The target was protein adenylyltransferase.

Target sequence: MKRLEEIQEILRQKKPILREKFKVKEIGIFGSFVRGEEKDTSDLDILVELERPVGLIKFVGLQNYLSDELGEKVDLVTKSALKPRIKKNILSEVVYI

Starting minibinder: SEEERRRRRIFRMLKFIFGGDDDDDDDEDDKDIERLAESALRVIKRNGLMSEEEIEKLMREAQ

Structure prediction before any mutation:
Amino acid sequence: MKRLEEIQEILRQKKPILREKFKVKEIGIFGSFVRGEEKDTSDLDILVELERPVGLIKFVGLQNYLSDELGEKVDLVTKSALKPRIKKNILSEVVYI
Amino acid sequence: SEEERRRRRIFRMLKFIFGGDDDDDDDEDDKDIERLAESALRVIKRNGLMSEEEIEKLMREAQ
């Protein structure tokens, strides 16, 4: 199974926990992993939308949770943090779970 | 150790700046402080919560 396919499957399995505990409304993968350009050292870019804003500590907790469950170094990003110049490109490639 | 104290200082500085009232932090597990500080810095940088200049100043002051 390809690295991306394994990540997608794990995220599908964890979706109820993400929704209930972390209030995740939407979650997707973007960047090098979806473009097939990832290296062994690549971070996994994950785009998230939350039902309501959370503080720094809870957001870091979600990032660490995902890193642990996926076995990858996760960079967690909100839609509001995407710079306008690149937002369109990222949204065109994101693979939602 | 000296690096553990530095990481704890960084984490406390970040909680002060961002007002970490979402979770109770008096019970922090020492084994995870280095990870929490590093992860918080990555979140801050990737999501634009502090400028690069502010991050550099914070890192210098934590030495």

All structures and outcomes here were computed predictions, untested by experiment.

The first step was R35→F + R42→F, in the binder's second helix. R35 had formed a salt bridge with target D68, while R42 had paired with target D75 and hydrogen-bonded to the V74 backbone. The change greatly impaired predicted binding. No reliable pose emerged, plausibly because phenylalanine supplies neither the charge nor the hydrogen bonds of arginine.

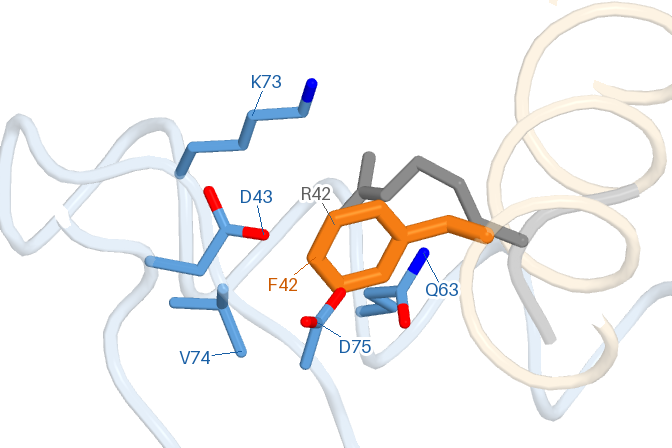
R42→F overlaid on the parent's pose, with the old side chain gray, the new one orange, and target residues including K73, V74 and D75 blue. These views use one predicted model apiece and draw its polar contacts as dashes; the description keeps to bonds found in a majority of the models.

Next came I44→M + N47→Q + E53→K. Binder I44 had rested against target L56, N47 had hydrogen-bonded to the backbone of target L76 and T78, and E53 had no regular partner. The mutant was expected to bind far less avidly than the parent. Its placement was uncertain, and no single mutation could be blamed.

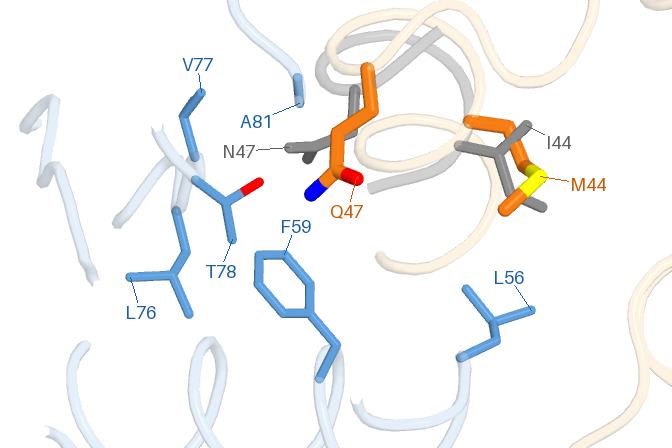
N47→Q and I44→M near target L56, L76 and T78.

A40→G + I44→V trimmed two second-helix residues: A40 had grazed target L56 and V60, and I44 had leaned on L56. In the prediction, the binder ended up binding about as well as before, and the parent stayed. V44 still reached target L56, suggesting that a smaller hydrophobic side chain sufficed.

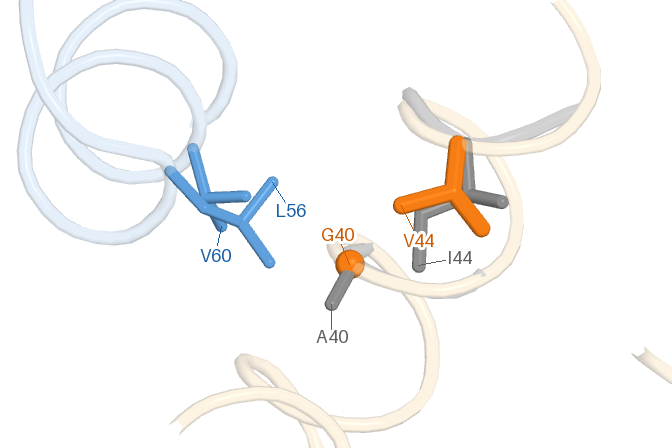
I44→V and A40→G beside target L56 and V60.

R42→L + R46→F replaced the arginines that had formed salt bridges with target D75 and D45, respectively. The predicted outcome was a steep decline. The binder could not be placed with confidence, probably because these acidic strand residues now faced hydrophobic groups instead of opposite charges.

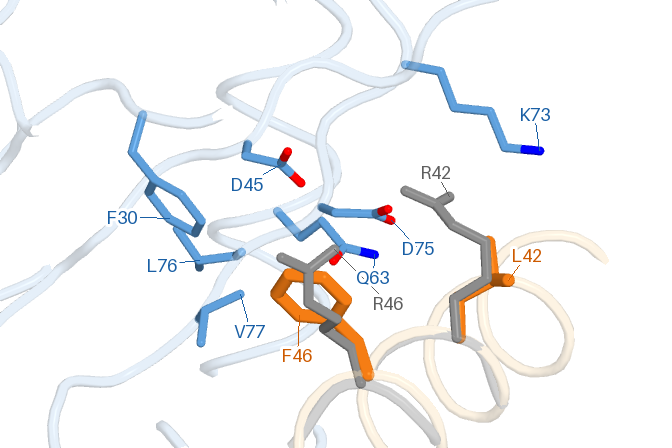
R46→F and R42→L overlaid on the parent's pose, near target D45, D75 and V77.

E3→D + E38→Y altered first- and second-helix residues that had made no lasting target contact. The pair was worth a look, because it severely impaired modelled binding. No dependable pose remained, and the parent's contacts did not explain why.

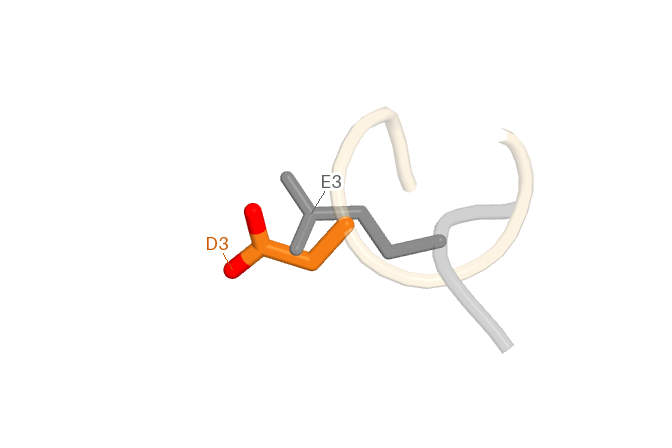
E3→D overlaid on the parent's pose, with no target residue near enough to draw.

A40→I + I44→L returned to the binder positions facing target L56 and, for A40, V60. This mutant was expected to bind much less avidly than the parent. Its position was unresolved. A branched isoleucine may have crowded the space that alanine occupied, although the leucine could also have contributed.

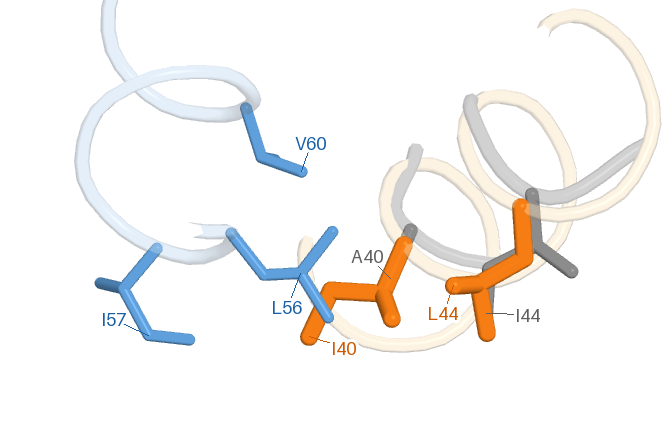
A40→I and I44→L beside target L56, I57 and V60.

D23→F + I44→V changed a loop residue with no stable target partner and again shortened the side chain touching target L56. Predicted binding ended up about where it had been, so neither was kept. V44 still met L56. Binder F18 and D22 gained contact with target I57 as binder F11 and K15 lost it, perhaps an even trade.

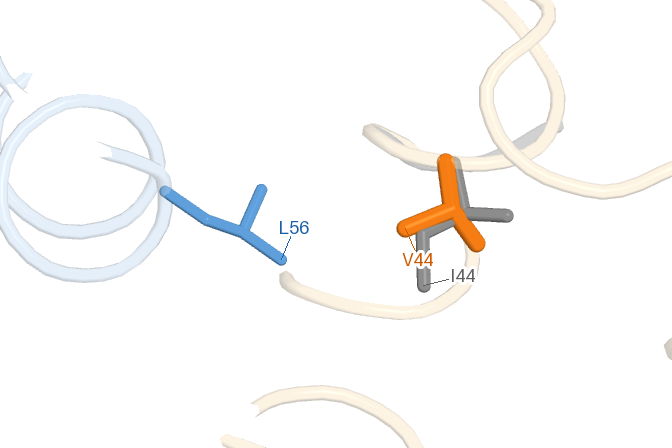
I44→V beside target L56.

I17→R + D23→E changed a first-helix residue and a loop residue, neither in regular contact with the target. The computed outcome was an improvement, and this design became the parent. Neither new side chain engaged the target steadily, and binder K15 lost its contact with target I57, so the contacts left the gain unexplained.

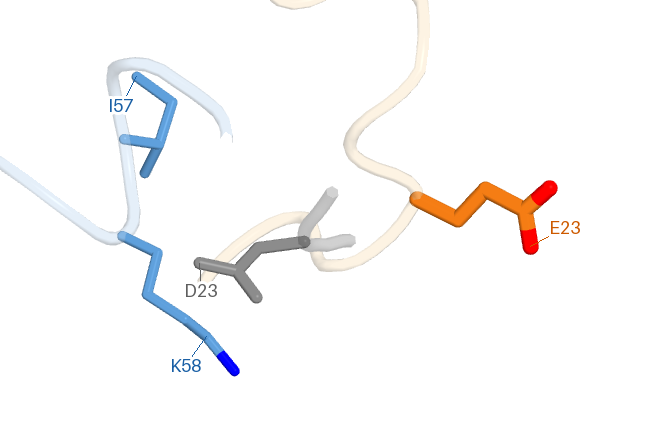
D23→E near target I57 and K58.

F16→Y + N47→Q combined a first-helix position lacking target contacts with the asparagine that had bonded to the backbone of target L76 and T78. The pair hardly moved predicted binding and was not kept. The pose shifted: Q47 only brushed the target, and binder R46 lost its salt bridge to target D45. New contacts, including a backbone hydrogen bond between binder F18 and target L56, may have compensated.

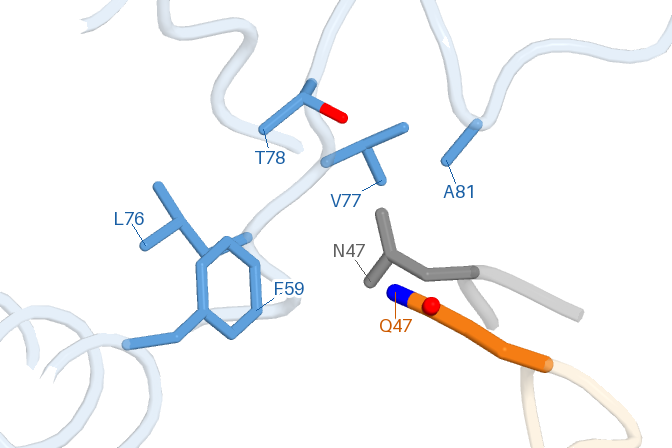
N47→Q near target F59, L76, T78 and A81.

In E28→L + A40→G, the loop glutamate had no consistent partner, and the alanine had lightly touched target L56 and V60. The mutant was expected to bind less avidly than the parent. L28 stayed free of the target, G40 still grazed the same residues, and binder K15, F18 and E23 even gained contacts. The interface offered no clear cause for the decline.

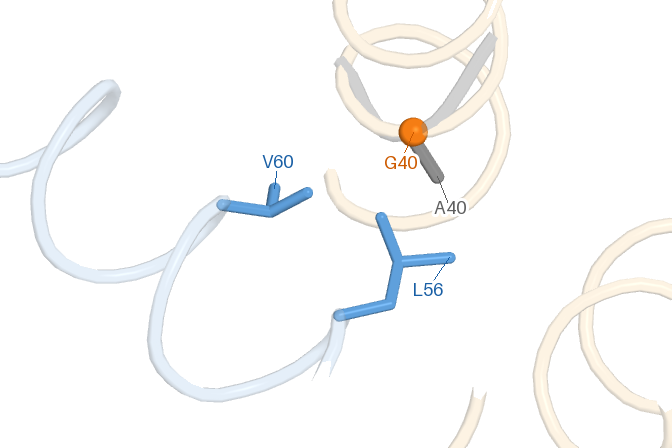
A40→G beside target L56 and V60.

D29→S + A40→G + I44→V joined a mutation at an unengaged loop position to the two trims facing target L56 and V60. The binder ended up with better predicted binding, and all three were carried forward. V44 kept its contact with target L56, binder F18 gained a backbone hydrogen bond to L56, and binder E23 met target G55 and bonded to the I57 backbone. Closer engagement with the start of the target's helix may have helped. The trims had been neutral earlier, but on a different parent, so the serine's role was not isolated.

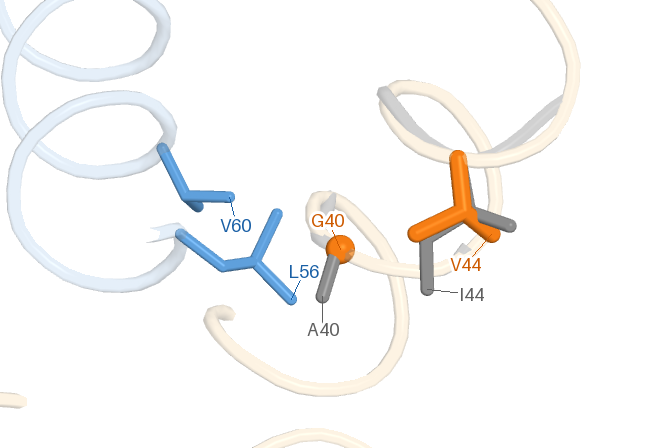
I44→V and A40→G with target L56 and V60.

R35→M + V43→L + N47→L ran along the second helix. R35 had paired with target D68, V43 had nestled against target L56, F59 and V60, and N47 had bonded to the target's strand backbone. The result was a sharp decline in predicted binding, with no trustworthy pose. Lost polar bonds were a likely cause, possibly compounded by crowding at position 43.

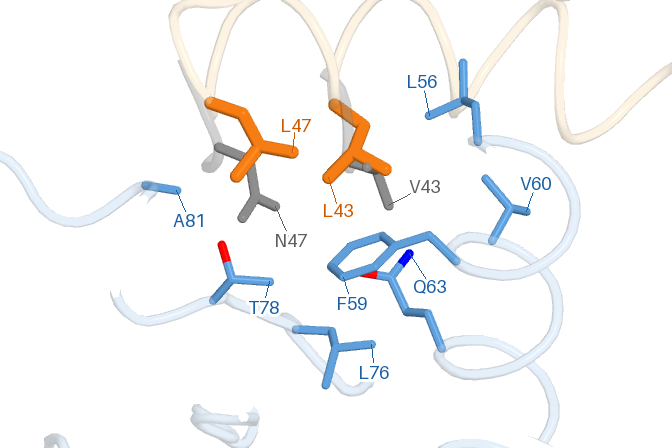
V43→L and N47→L near target F59, V60, L76 and T78.

F18→W + D22→L altered the first-helix residue lying against target L56 and the loop aspartate paired with target K58. These mutations merited attention, because they badly impaired modelled binding. W18 still touched L56 but lacked the backbone hydrogen bond, L22 had no steady partner, and binder E23 let go of target G55 and I57. The larger ring, the missing charge or both may have dislodged the loop.

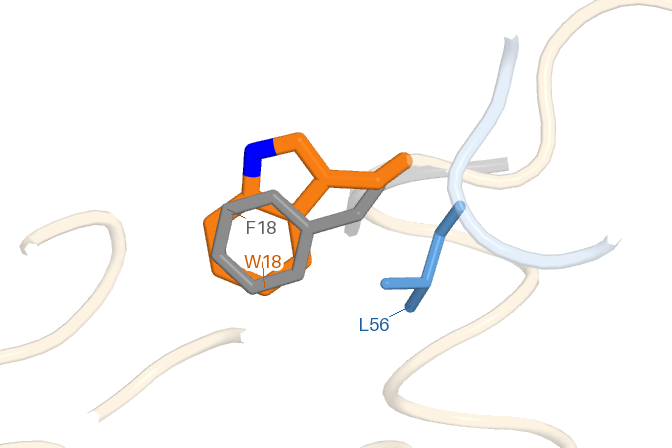
F18→W beside target L56.

In R7→Y + V44→M + S51→T, only V44 had consistently touched the target, at L56. The mutant was expected to bind more avidly than the parent, and replaced it. None of the new side chains held a target contact, but binder F11 and K15 now reached target L56, and F18 reached target G55, while the hydrogen bonds from binder F18 and E23 disappeared. The benefit may have come indirectly, through resettling of the first helix.

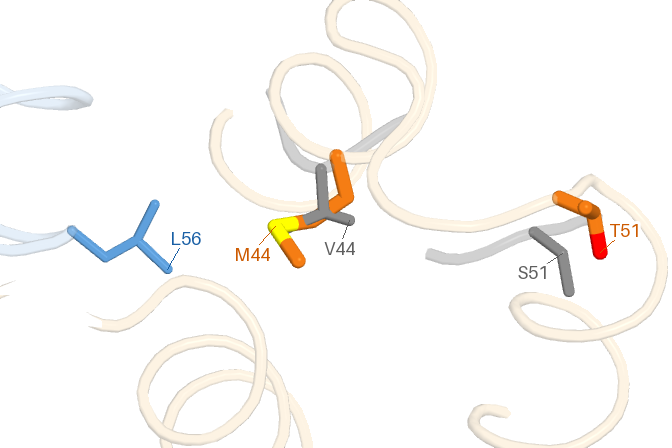
V44→M and S51→T with target L56.

R35→S + R42→V put short, uncharged side chains in place of the arginines paired with target D68 and D75. The binder ended up binding far worse in the prediction. It found no convincing pose, just as with phenylalanines at these positions, which pointed to the loss of arginine's charge and reach rather than the bulk of its replacements.

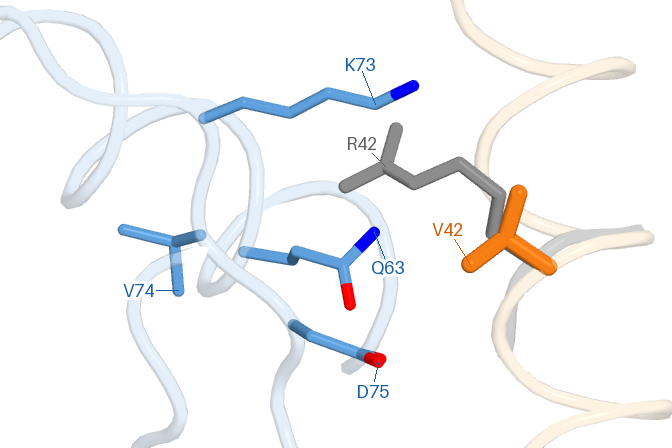
R42→V near target Q63, K73, V74 and D75.

F11→L + D26→E changed a first-helix ring that had pressed against target L56 and I57, along with an unengaged loop residue. The outcome for predicted binding was an improvement, and both were retained. L11 only skimmed those two target residues, and E26 lightly touched target K21 and I57. Such faint contacts did not account for the gain.

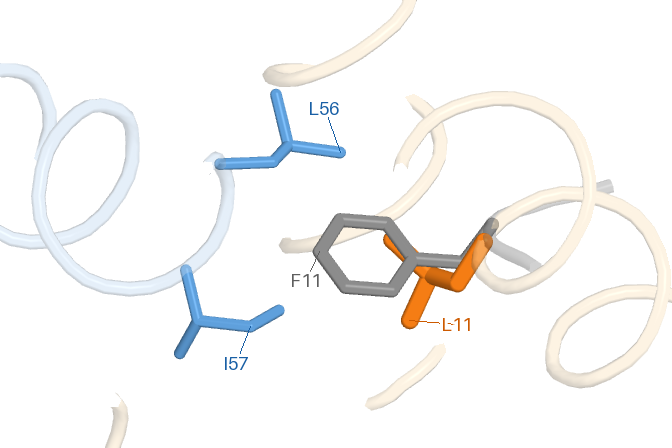
F11→L beside target L56 and I57.

D25→N + L36→I + N47→Q spanned the loop and second helix. D25 had hydrogen-bonded to the backbone of target I57 and K58, L36 had grazed target V60 and N64, and N47 had bonded to target L76 and T78. The trio impaired modelled binding and was dropped. Q47 still bonded to target T78 but no longer to L76, I36 made only light contact, and N25 lost its hold. Aspartate suits the exposed backbone amides at the start of a helix, so removing its charge may have contributed.

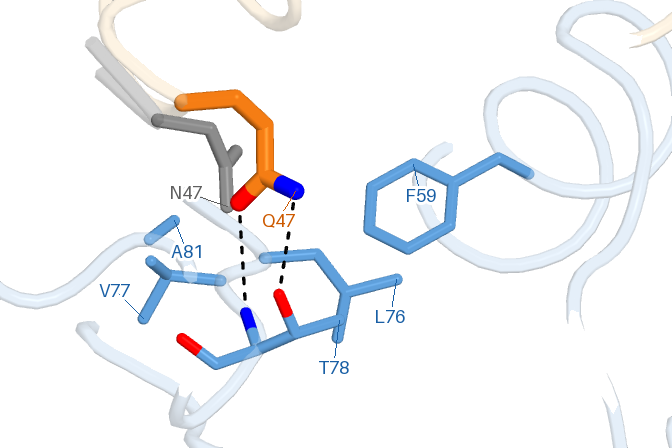
N47→Q near target L76, V77, T78 and A81.

The best design carried R7→Y + F11→L + I17→R + D23→E + D26→E + D29→S + A40→G + I44→M + S51→T. It was predicted to bind far better than the starting minibinder, through a confidently modelled interface.

Final minibinder: SEEERRYRRILRMLKFRFGGDDEDDEDESDKDIERLAESGLRVMKRNGLMTEEEIEKLMREAQ

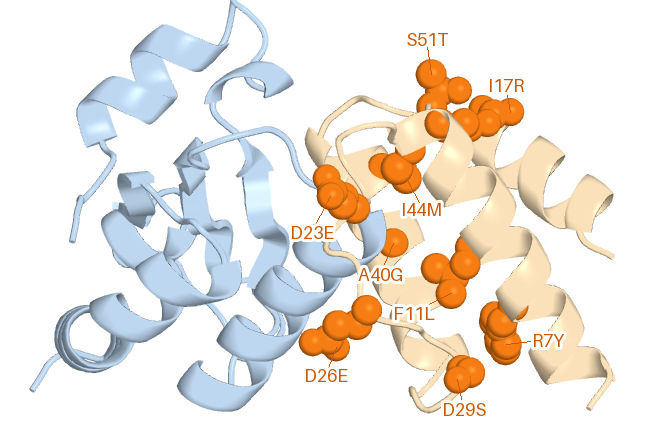
The final complex, with the target pale blue, the binder pale orange, and side chains that differ from the start as orange spheres.

Against this target, the predictions favored a binder helix presenting arginines at 35, 42 and 46 to target D68, D75 and D45. Every step that removed any of them fared far worse, although none was mutated alone. The same helix offered short polar side chains, S39 to target Q63 and N64, and N47 to the backbone of target L76 and T78, with a compact hydrophobic V43 against target F59. Alanine or glycine suited position 40, while 44 accepted several hydrophobic residues, depending on the accompanying mutations.

Around target G55 to F59, the predictions favored nonpolar contact from binder L14, K15 and F18, flanked by loop aspartates: D21 paired with target R52, and D25 bonded to the start of the target's helix. They argued against uncharged replacements for the three arginines and, more tentatively, against extra bulk at 18, 40 or 43, loss of charge at 22 or 25, and replacing the asparagine at 47.